The surface this binder covers is mostly a face of β-strands, with hydrophobic side chains across it, acidic ones among them and loops at its edges. It belongs to a transposase IS110-like N-terminal domain-containing protein from Pseudomonadota.

Target sequence: MLFCGIDLHSNNSFVVVSDDNDKVLFSKRLPNNLMEVCAALSPYRQELCGIVVESTYNWYWLVDGLIEAGYTLHLANITAIKQYDGL

Starting sequence of the 82-residue minibinder: NDDDLLTDADRASEARPLSRGEERAIRRAMGLSAPLLRILAIAQLMMVRYLERQGDPRQARMMRRRMILVRHAKRRVKAAQQ

Folding the sequences together gives this model.
Amino acid sequence: MLFCGIDLHSNNSFVVVSDDNDKVLFSKRLPNNLMEVCAALSPYRQELCGIVVESTYNWYWLVDGLIEAGYTLHLANITAIKQYDGL
Amino acid sequence: NDDDLLTDADRASEARPLSRGEERAIRRAMGLSAPLLRILAIAQLMMVRYLERQGDPRQARMMRRRMILVRHAKRRVKAAQQ
């Protein structure tokens, strides 16, 4: 089984693919371009069981695109939401 | 062995107390499996190292903190498993 993590930044993304033995098979900074990301993931398509993307920036183009390409997507909502008043 | 990838700055960030907002972010992230949380933290760590090399310490600190929250979530998911 392979896993993919994508850290989406304003101008580029880091894409990492590993197996379930903690071996990193791919690690590269890519432009924020769906075709570039799909090309990079294509060799792993048959074995990828999940892709996680952090939802901190404009992520709809990437997530919607990868879902349409047939990947299993997970969103990580890690960024702290604005603090509520009242303590 | 992911701990071997951390610098002193990463470890210092990990040791700092969590805010209420950060606790909520960790709980949201715990819906993900430990393997997914691990691979996300590695991608974030690589971005931290890139941002440090580019001379953008403010963005590097922000990304480091997010990476640390993911590591907290991973540990909690693993602790809940058998």

The binder's helix 3 lies over target Phe3, Phe14, Val16 and Val52 and reaches the acidic Asp7, Asp22 and Glu54. Helices 2 and 4 meet the target loop carrying Ile78. Every structure and binding effect described here is computed rather than measured. Each variant applies mutations to the running best, which at first is the starting binder.

Variant 1 is Gln59Phe, at a helix 4 glutamine that only grazes target His9. Its predicted binding shows a large loss relative to the running best. No reliable pose emerges. So faint an original contact does not explain the loss, though an aromatic ring may be hard to accommodate here.

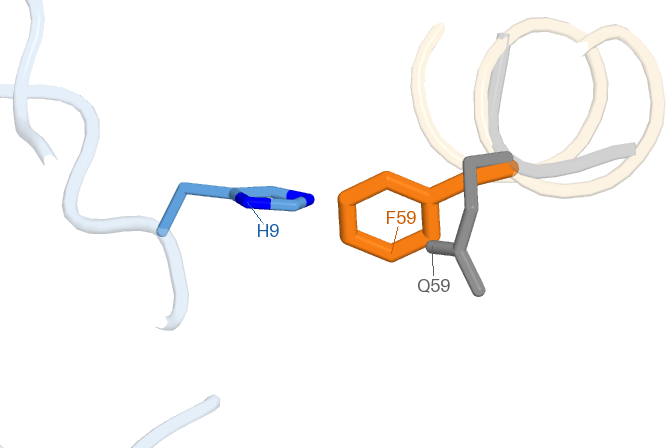
Gln59Phe laid onto the earlier pose, with the old side chain gray, the new one orange and target His9 blue. These views use one predicted model apiece and draw its polar contacts as dashes; the text goes by what most predictions agree on, which may be fewer bonds.

Variant 2 is Arg20Phe + Pro35Leu + Val70Phe. Binder Arg20 has no steady partner, Pro35 rests on target Phe3, and Val70 on target Ile78. By the model's reckoning, this is a much weaker binder than the running best. It cannot be placed with confidence. Two contacting residues grow at once, so crowding is plausible, but no single mutation can be blamed.

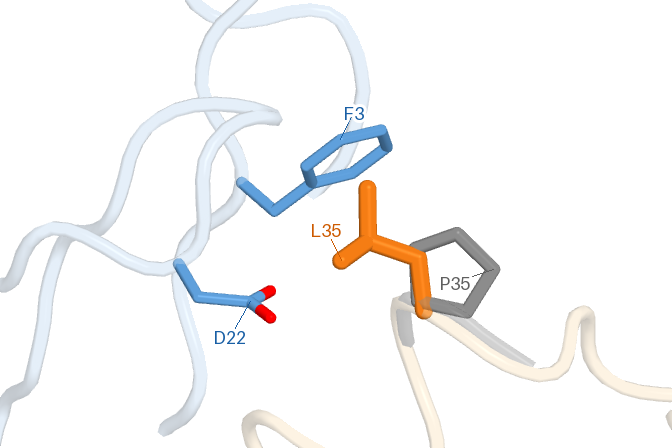
Pro35Leu laid onto the earlier pose, with target Phe3 and Asp22.

Variant 3, Met46Tyr, replaces a helix 3 methionine lying against target Phe14. Given this mutation, the variant is expected to far surpass the running best in binding, and it is carried forward. The tyrosine keeps target Phe14 and adds Val16 and Ser27, although binder Ala25 leaves target Ile78. In this setting, the broad ring probably covers the strands more fully.

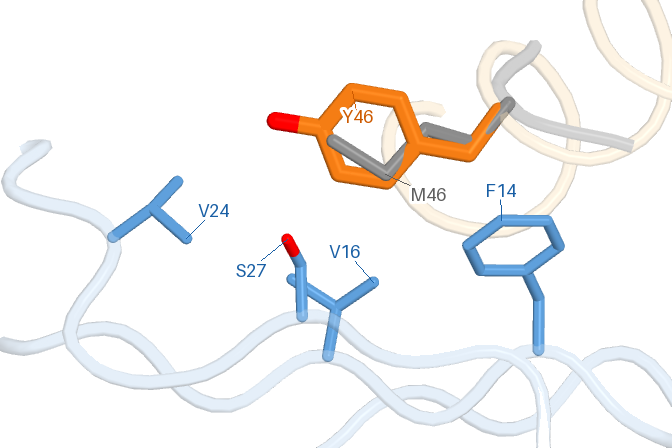
Met46Tyr with target Phe14, Val16, Val24 and Ser27.

Variant 4, Val70Leu, lengthens a helix 4 side chain that meets target Ile78. The prediction is that binding is sharply down. Leucine still meets that residue, and binder Ile39 gains target Ser18, but binder Ala29 and Met47 lose target Ile78 and Ser13, respectively. The extra carbon may nudge the neighbouring helices out of their fit.

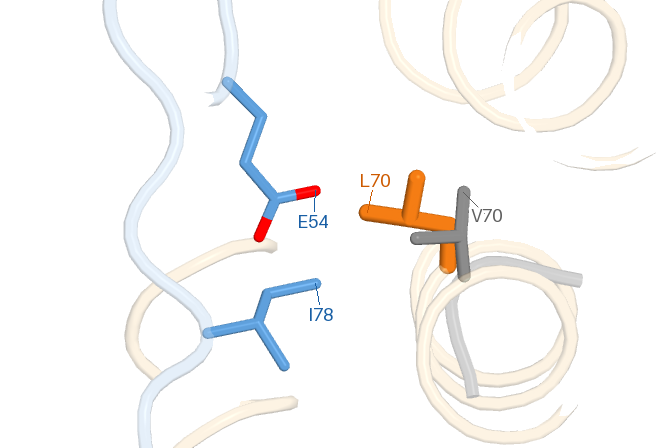
Val70Leu with target Glu54 and Ile78.

Variant 5 is Arg28Ala + Arg38Lys. Binder Arg28 skims target Asn77 and Ala80, while Arg38 forms a salt bridge with target Asp22 and hydrogen bonds to its backbone and to target Ser18. The computed verdict is no real gain or loss, so the running best stays. Alanine makes no steady contact, and lysine keeps the salt bridge without the hydrogen bonds. The positive charge may therefore be what counts at position 38.

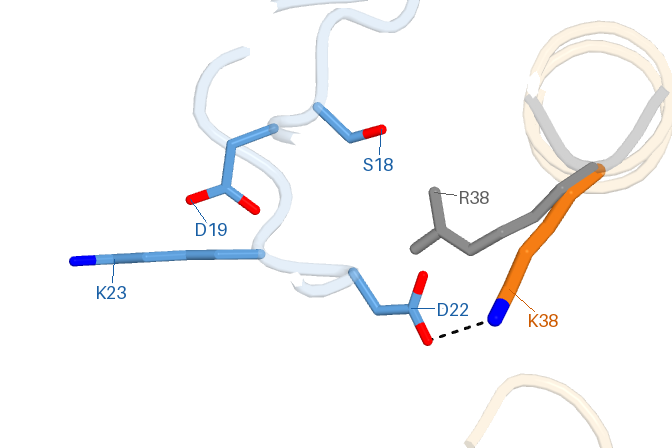
Arg38Lys with target Ser18, Asp19, Asp22 and Lys23.

Variant 6 is Arg28His + Gln44Tyr. Binder Arg28 has only those light contacts, whereas Gln44, in helix 3, sits against target Asp7 and hydrogen-bonds to target Glu54. Modelled in complex with the target, the variant seems a far weaker binder. Its placement is uncertain. A rigid ring may not fit where a slim amide sits between two acids, though the histidine could contribute.

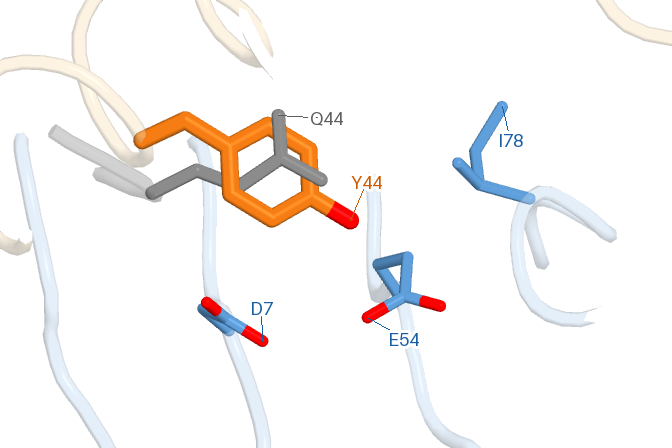
Gln44Tyr with target Asp7, Glu54 and Ile78.

Variant 7 is Arg24Ile + Gln44Leu + Met62Arg. Of the old residues, only Gln44 steadily engages the target, at Asp7 and Glu54. The predicted result is a large loss of binding against the running best. Leucine still touches target Asp7 but cannot hydrogen-bond to Glu54, and the other two positions remain out of contact. Putting hydrocarbon beside carboxylates is a likely cost, although that mutation is not tested alone.

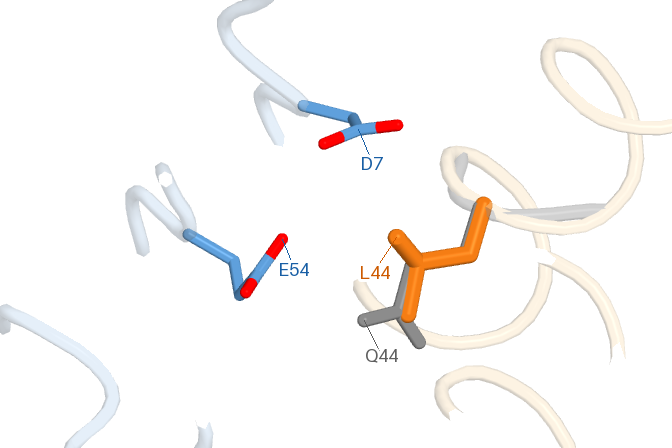
Gln44Leu with target Asp7 and Glu54.

Variant 8, Leu36Pro + Leu40Tyr + Leu51Gly, changes three helix 3 leucines. The first lies on target Gly50, Val52 and His74, the second on target Val52 and Glu54, and the third on target His9. The model rates it a much weaker binder than the running best. No dependable complex is found. Proline and glycine both tend to destabilize helices, so the binder may lose shape as well as packing.

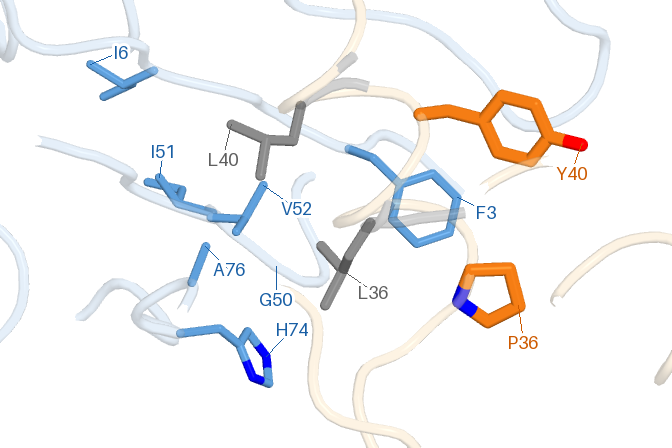
Leu36Pro + Leu40Tyr laid onto the earlier pose, with target Phe3, Gly50, Val52 and His74.

Variant 9 is Ala43Phe + Gln59Ile. Binder Ala43 faces target Val16, and Gln59 brushes target His9 and Tyr57. With these mutations, binding is expected to fall far short of the running best. The model settles on no clear pose. A ring replacing a methyl group could hold helix 3 off the strands, but the isoleucine may share the blame.

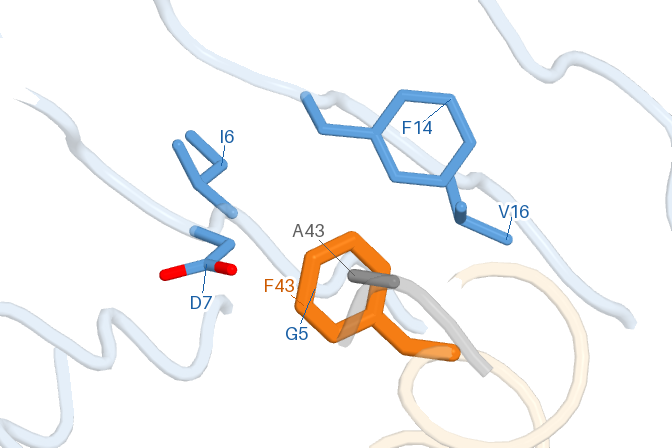
Ala43Phe with target Gly5, Ile6, Asp7, Phe14 and Val16.

Variant 10 is Ala29Leu + Ile42Leu. Binder Ala29, in helix 2, touches target Ile78, and Ile42, in helix 3, touches target Val16. Here predicted binding is sharply up, and both mutations join Tyr46 in the running best. Leu29 spans target Ala76 and Ile78, while Leu42 only skims target Val16 and Val24. Binder Ala25 regains target Ile78, and Ala43 loses target Val16. Fuller hydrophobic cover of the target loop is a plausible reason, though the two mutations are not separated.

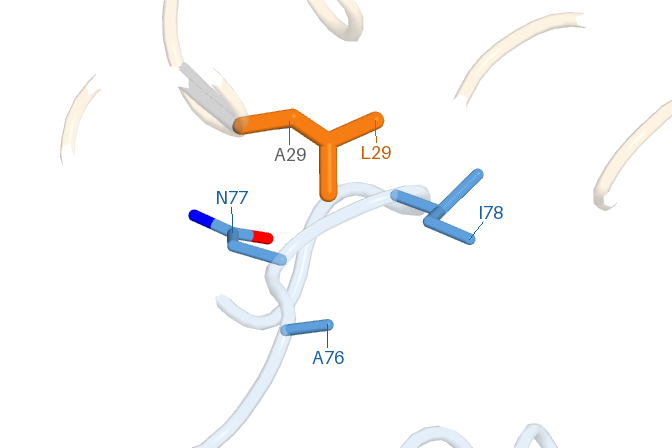
Ala29Leu with target Ala76, Asn77 and Ile78.

Variant 11, Leu32His, alters the binder loop between helices 2 and 3, where leucine rests on target His74 and Ala76. This one is dropped, as it is predicted to bind far worse. The binder adopts a different pose, with the histidine against target Val24. The leucine probably provides a hydrophobic anchor that a polar ring cannot.

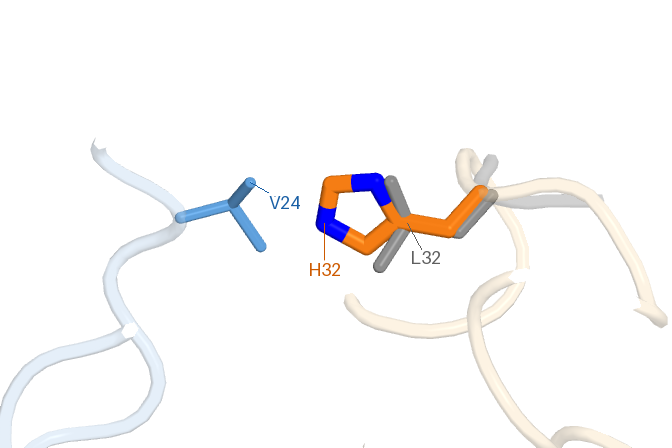
Leu32His with target Val24, the old binder laid onto the new pose.

Variant 12 is Ile39Ala + Tyr46Met + Met63Thr. Binder Ile39 covers target Phe3, Cys4, Gly5 and Val16; Tyr46 covers target Phe14, Val16 and Ser27; and Met63 meets target Asp7. In the modelled complex it appears a stronger binder, and it becomes the running best.

Ala39 now touches target Cys4, Met46 target Phe14, and Thr63 target His9. Binder Leu36, Leu42 and Ala43 gain packing against target Ile51, Val16 and Phe14, respectively, while Arg38 loses its hydrogen bond to target Ser18 and Leu51 eases off target His9. Smaller side chains may let helix 3 seat more snugly. Note that the set undoes the earlier, favorable Met46Tyr, without showing that this reversal itself helps.

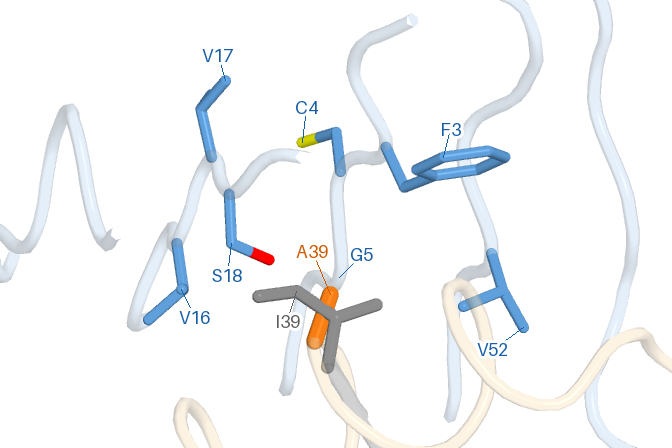
Ile39Ala with target Phe3, Cys4, Gly5 and Val16.

Variant 13 is Leu42Ile + Gln59Gly. Binder Leu42 lies on target Val16, and Gln59 grazes target Tyr57. Computed binding comes out about level with the running best, which is retained. Isoleucine keeps the contact with target Val16, and glycine has no steady partner. Either isomer seems to serve at position 42, which suggests that Leu29 matters more in variant 10.

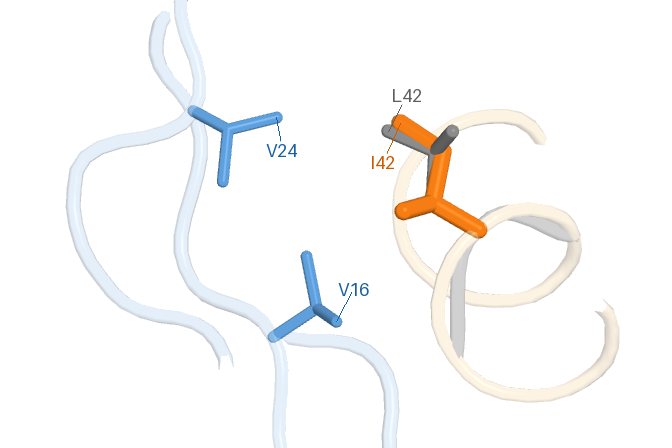
Leu42Ile with target Val16 and Val24.

Variant 14 is Ser33Met + Leu36Met + Thr63Lys. Binder Ser33 brushes target Phe3, Leu36 nestles among target Phe3, Gly50, Ile51, Val52 and His74, and Thr63 meets target His9. By the model's estimate, it binds much more weakly than the running best. The pose shifts: Met33 skims target Phe14, Met36 moves to target Phe14, Val16, Ser27 and Lys28, and Lys63 pairs with target Asp22 and the Asp20 backbone. Both the lost leucine and the new charge could drive the move.

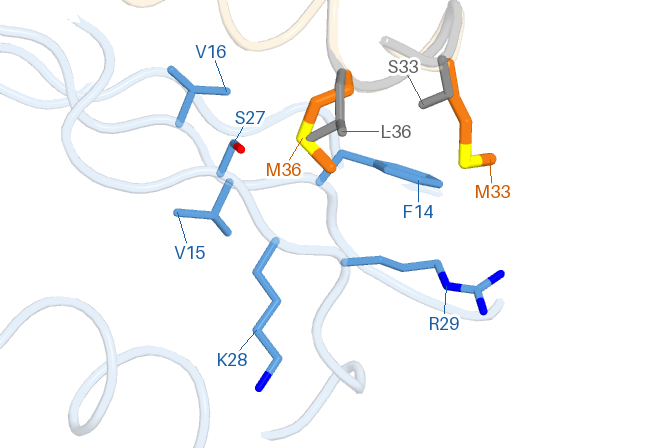
Ser33Met + Leu36Met with target Phe14, Val16, Ser27 and Lys28, the old binder laid onto the new pose.

Variant 15 is Leu36Ala + Leu42Phe. Binder Leu36 occupies the patch around target Phe3 and Val52, and Leu42 rests on target Val16. Given this pair, binding is expected to fall short of the running best. Ala36 hardly reaches its patch, while Phe42 covers target Val16 and Val24. Binder Leu32 and Ala39 pick up target Val52 and Phe3, respectively, apparently too little to replace the leucine at 36.

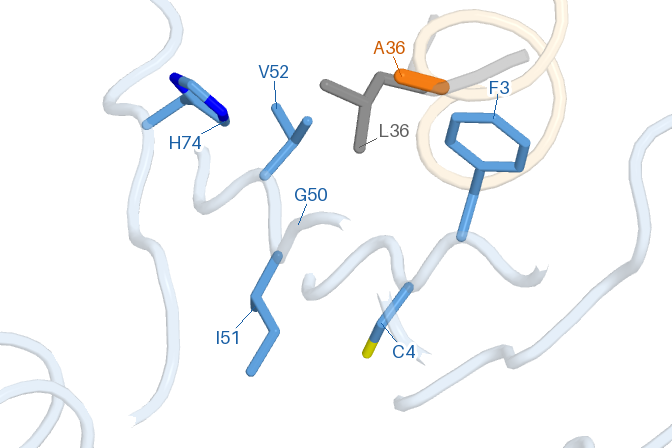
Leu36Ala with target Phe3, Gly50, Ile51, Val52 and His74.

Variant 16 is Pro35Ile + Leu36Phe + Thr63Tyr. Binder Pro35 sits on target Phe3, Leu36 in the adjoining patch, and Thr63 on target His9. The model's call is that binding is steeply down. Ile35 adds target Asp20, Phe36 trades target Ile51 for Cys49, and Tyr63 hydrogen-bonds to target Thr56. However, binder Gln44 loses its hydrogen bond to target Glu54, and Met47 leaves target Ser13. Added bulk may buy local contacts at the expense of the fit further along helix 3.

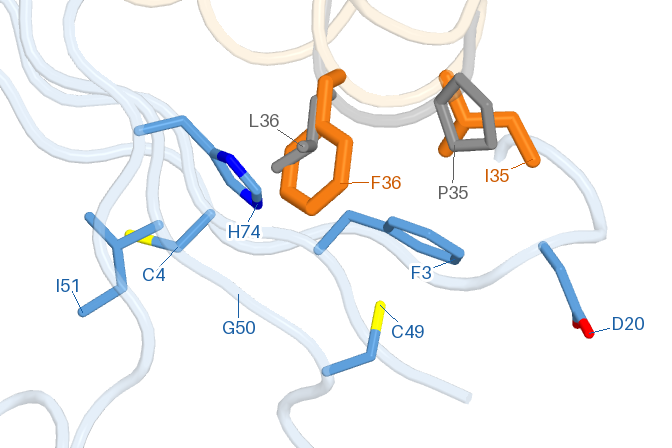
Pro35Ile + Leu36Phe with target Phe3, Asp20, Cys49 and His74.

Variant 17 is Ala43Val + Leu51Tyr + Gln59Leu. Binder Ala43 lies against target Phe14 and Val16, while Leu51 and Gln59 lightly touch target His9 and Tyr57, respectively. It is set aside, with far worse predicted binding. Val43 extends to target Gly5, Ile6, Asp7 and Val15, and Tyr51 hydrogen-bonds to target His9. Yet binder Leu29 loses target Ala76, Leu36 loses target Ile51, and Arg38 loses its hydrogen bond to the target Asp22 backbone. The branched valine may act as a wedge, though its effect is not isolated.

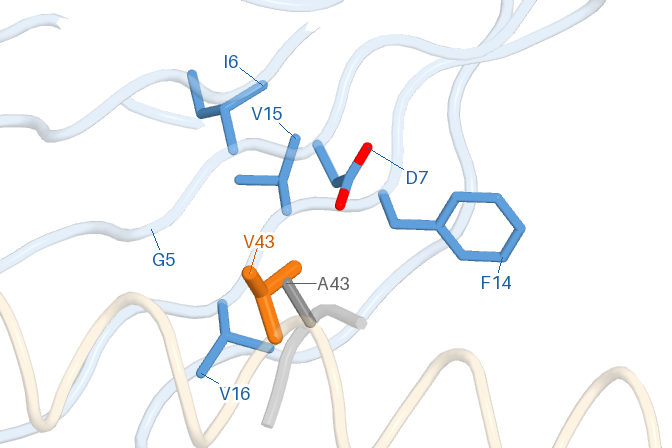
Ala43Val with target Gly5, Ile6, Asp7, Phe14, Val15 and Val16.

Variant 18 is Glu22Phe + Pro35Ala + Gln59Tyr. Binder Glu22 has no steady contact, Pro35 rests on target Phe3, and Gln59 skims target Tyr57. Modelled with the target, it looks a far weaker binder. The pose is different, with Ala35 on target Phe14 and neither new ring steadily engaged. Proline may help position the start of helix 3, but an aromatic residue at 59 is also suspect after variant 1.

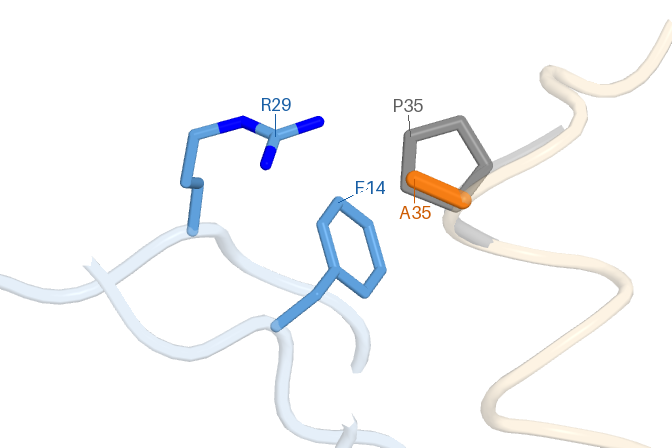
Pro35Ala with target Phe14 and Arg29, the old binder laid onto the new pose.

Variant 19 is Glu22Phe + Leu29Val + Ala43His. Binder Glu22 lacks a steady partner, Leu29 spans target Ala76 and Ile78, and Ala43 faces target Phe14 and Val16. The computed result is a large loss of binding relative to the running best. In a shifted pose, Phe22 grazes target Tyr84, Val29 keeps only target Ile78, and His43 presses into the strands, hydrogen-bonding to the target Asp7 backbone. Binder Arg28 leaves target Asn77, and binder Asp2 approaches the like-charged target Asp22. Crowding at 43 again seems likely, perhaps compounded by shorter reach at 29.

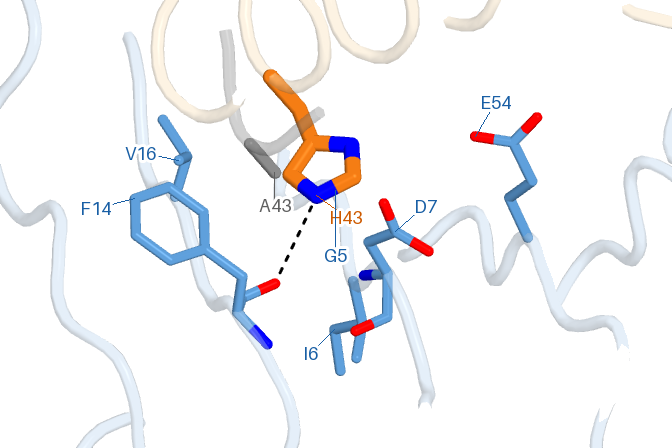
Ala43His with target Gly5, Asp7, Phe14, Val16 and Glu54.

The best design overall is variant 12, which is predicted to bind far better than the start and differs from it by Ala29Leu + Ile39Ala + Ile42Leu + Met63Thr.

Final sequence: NDDDLLTDADRASEARPLSRGEERAIRRLMGLSAPLLRALALAQLMMVRYLERQGDPRQARMTRRRMILVRHAKRRVKAAQQ

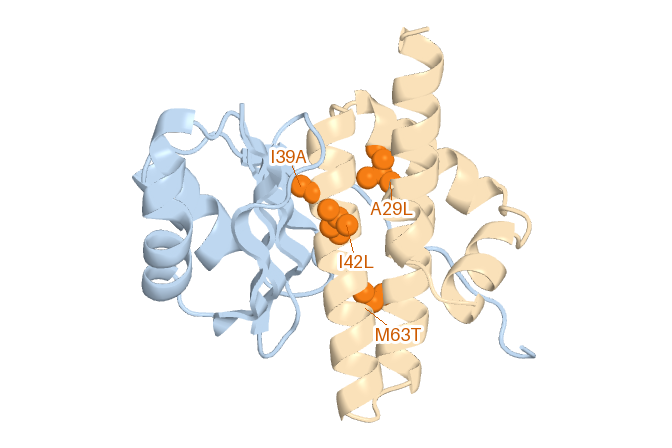
The final complex, with the target pale blue, the binder pale orange and side chains that differ from the start as orange spheres.

For this target, the predictions favor a closely seated helix 3 with side chains sized to the strands beneath it. That means binder Pro35 on target Phe3, Leu36 and Leu40 around target Val52, leucine or isoleucine at 42 on target Val16, and a small alanine at 43. Tyrosine at 46 helps alongside Ile39, while the best combination pairs Met46 with Ala39 and Thr63. Beside this helix, binder Leu29 and Leu32 give hydrophobic cover to target His74, Ala76 and Ile78. The target's acids are best met by polar partners: glutamine at 44 for Glu54, and arginine or lysine at 38 for Asp22.

The predictions disfavor histidine at binder position 32, phenylalanine at 59 and leucine at 70, each tested alone. Less directly, combined mutations argue against enlarging Ala43, replacing Pro35, Leu36 or Gln44, or putting other bulky hydrophobic residues at 59. Added bulk appears to pay only where it fills free space and leaves the main contacts in place.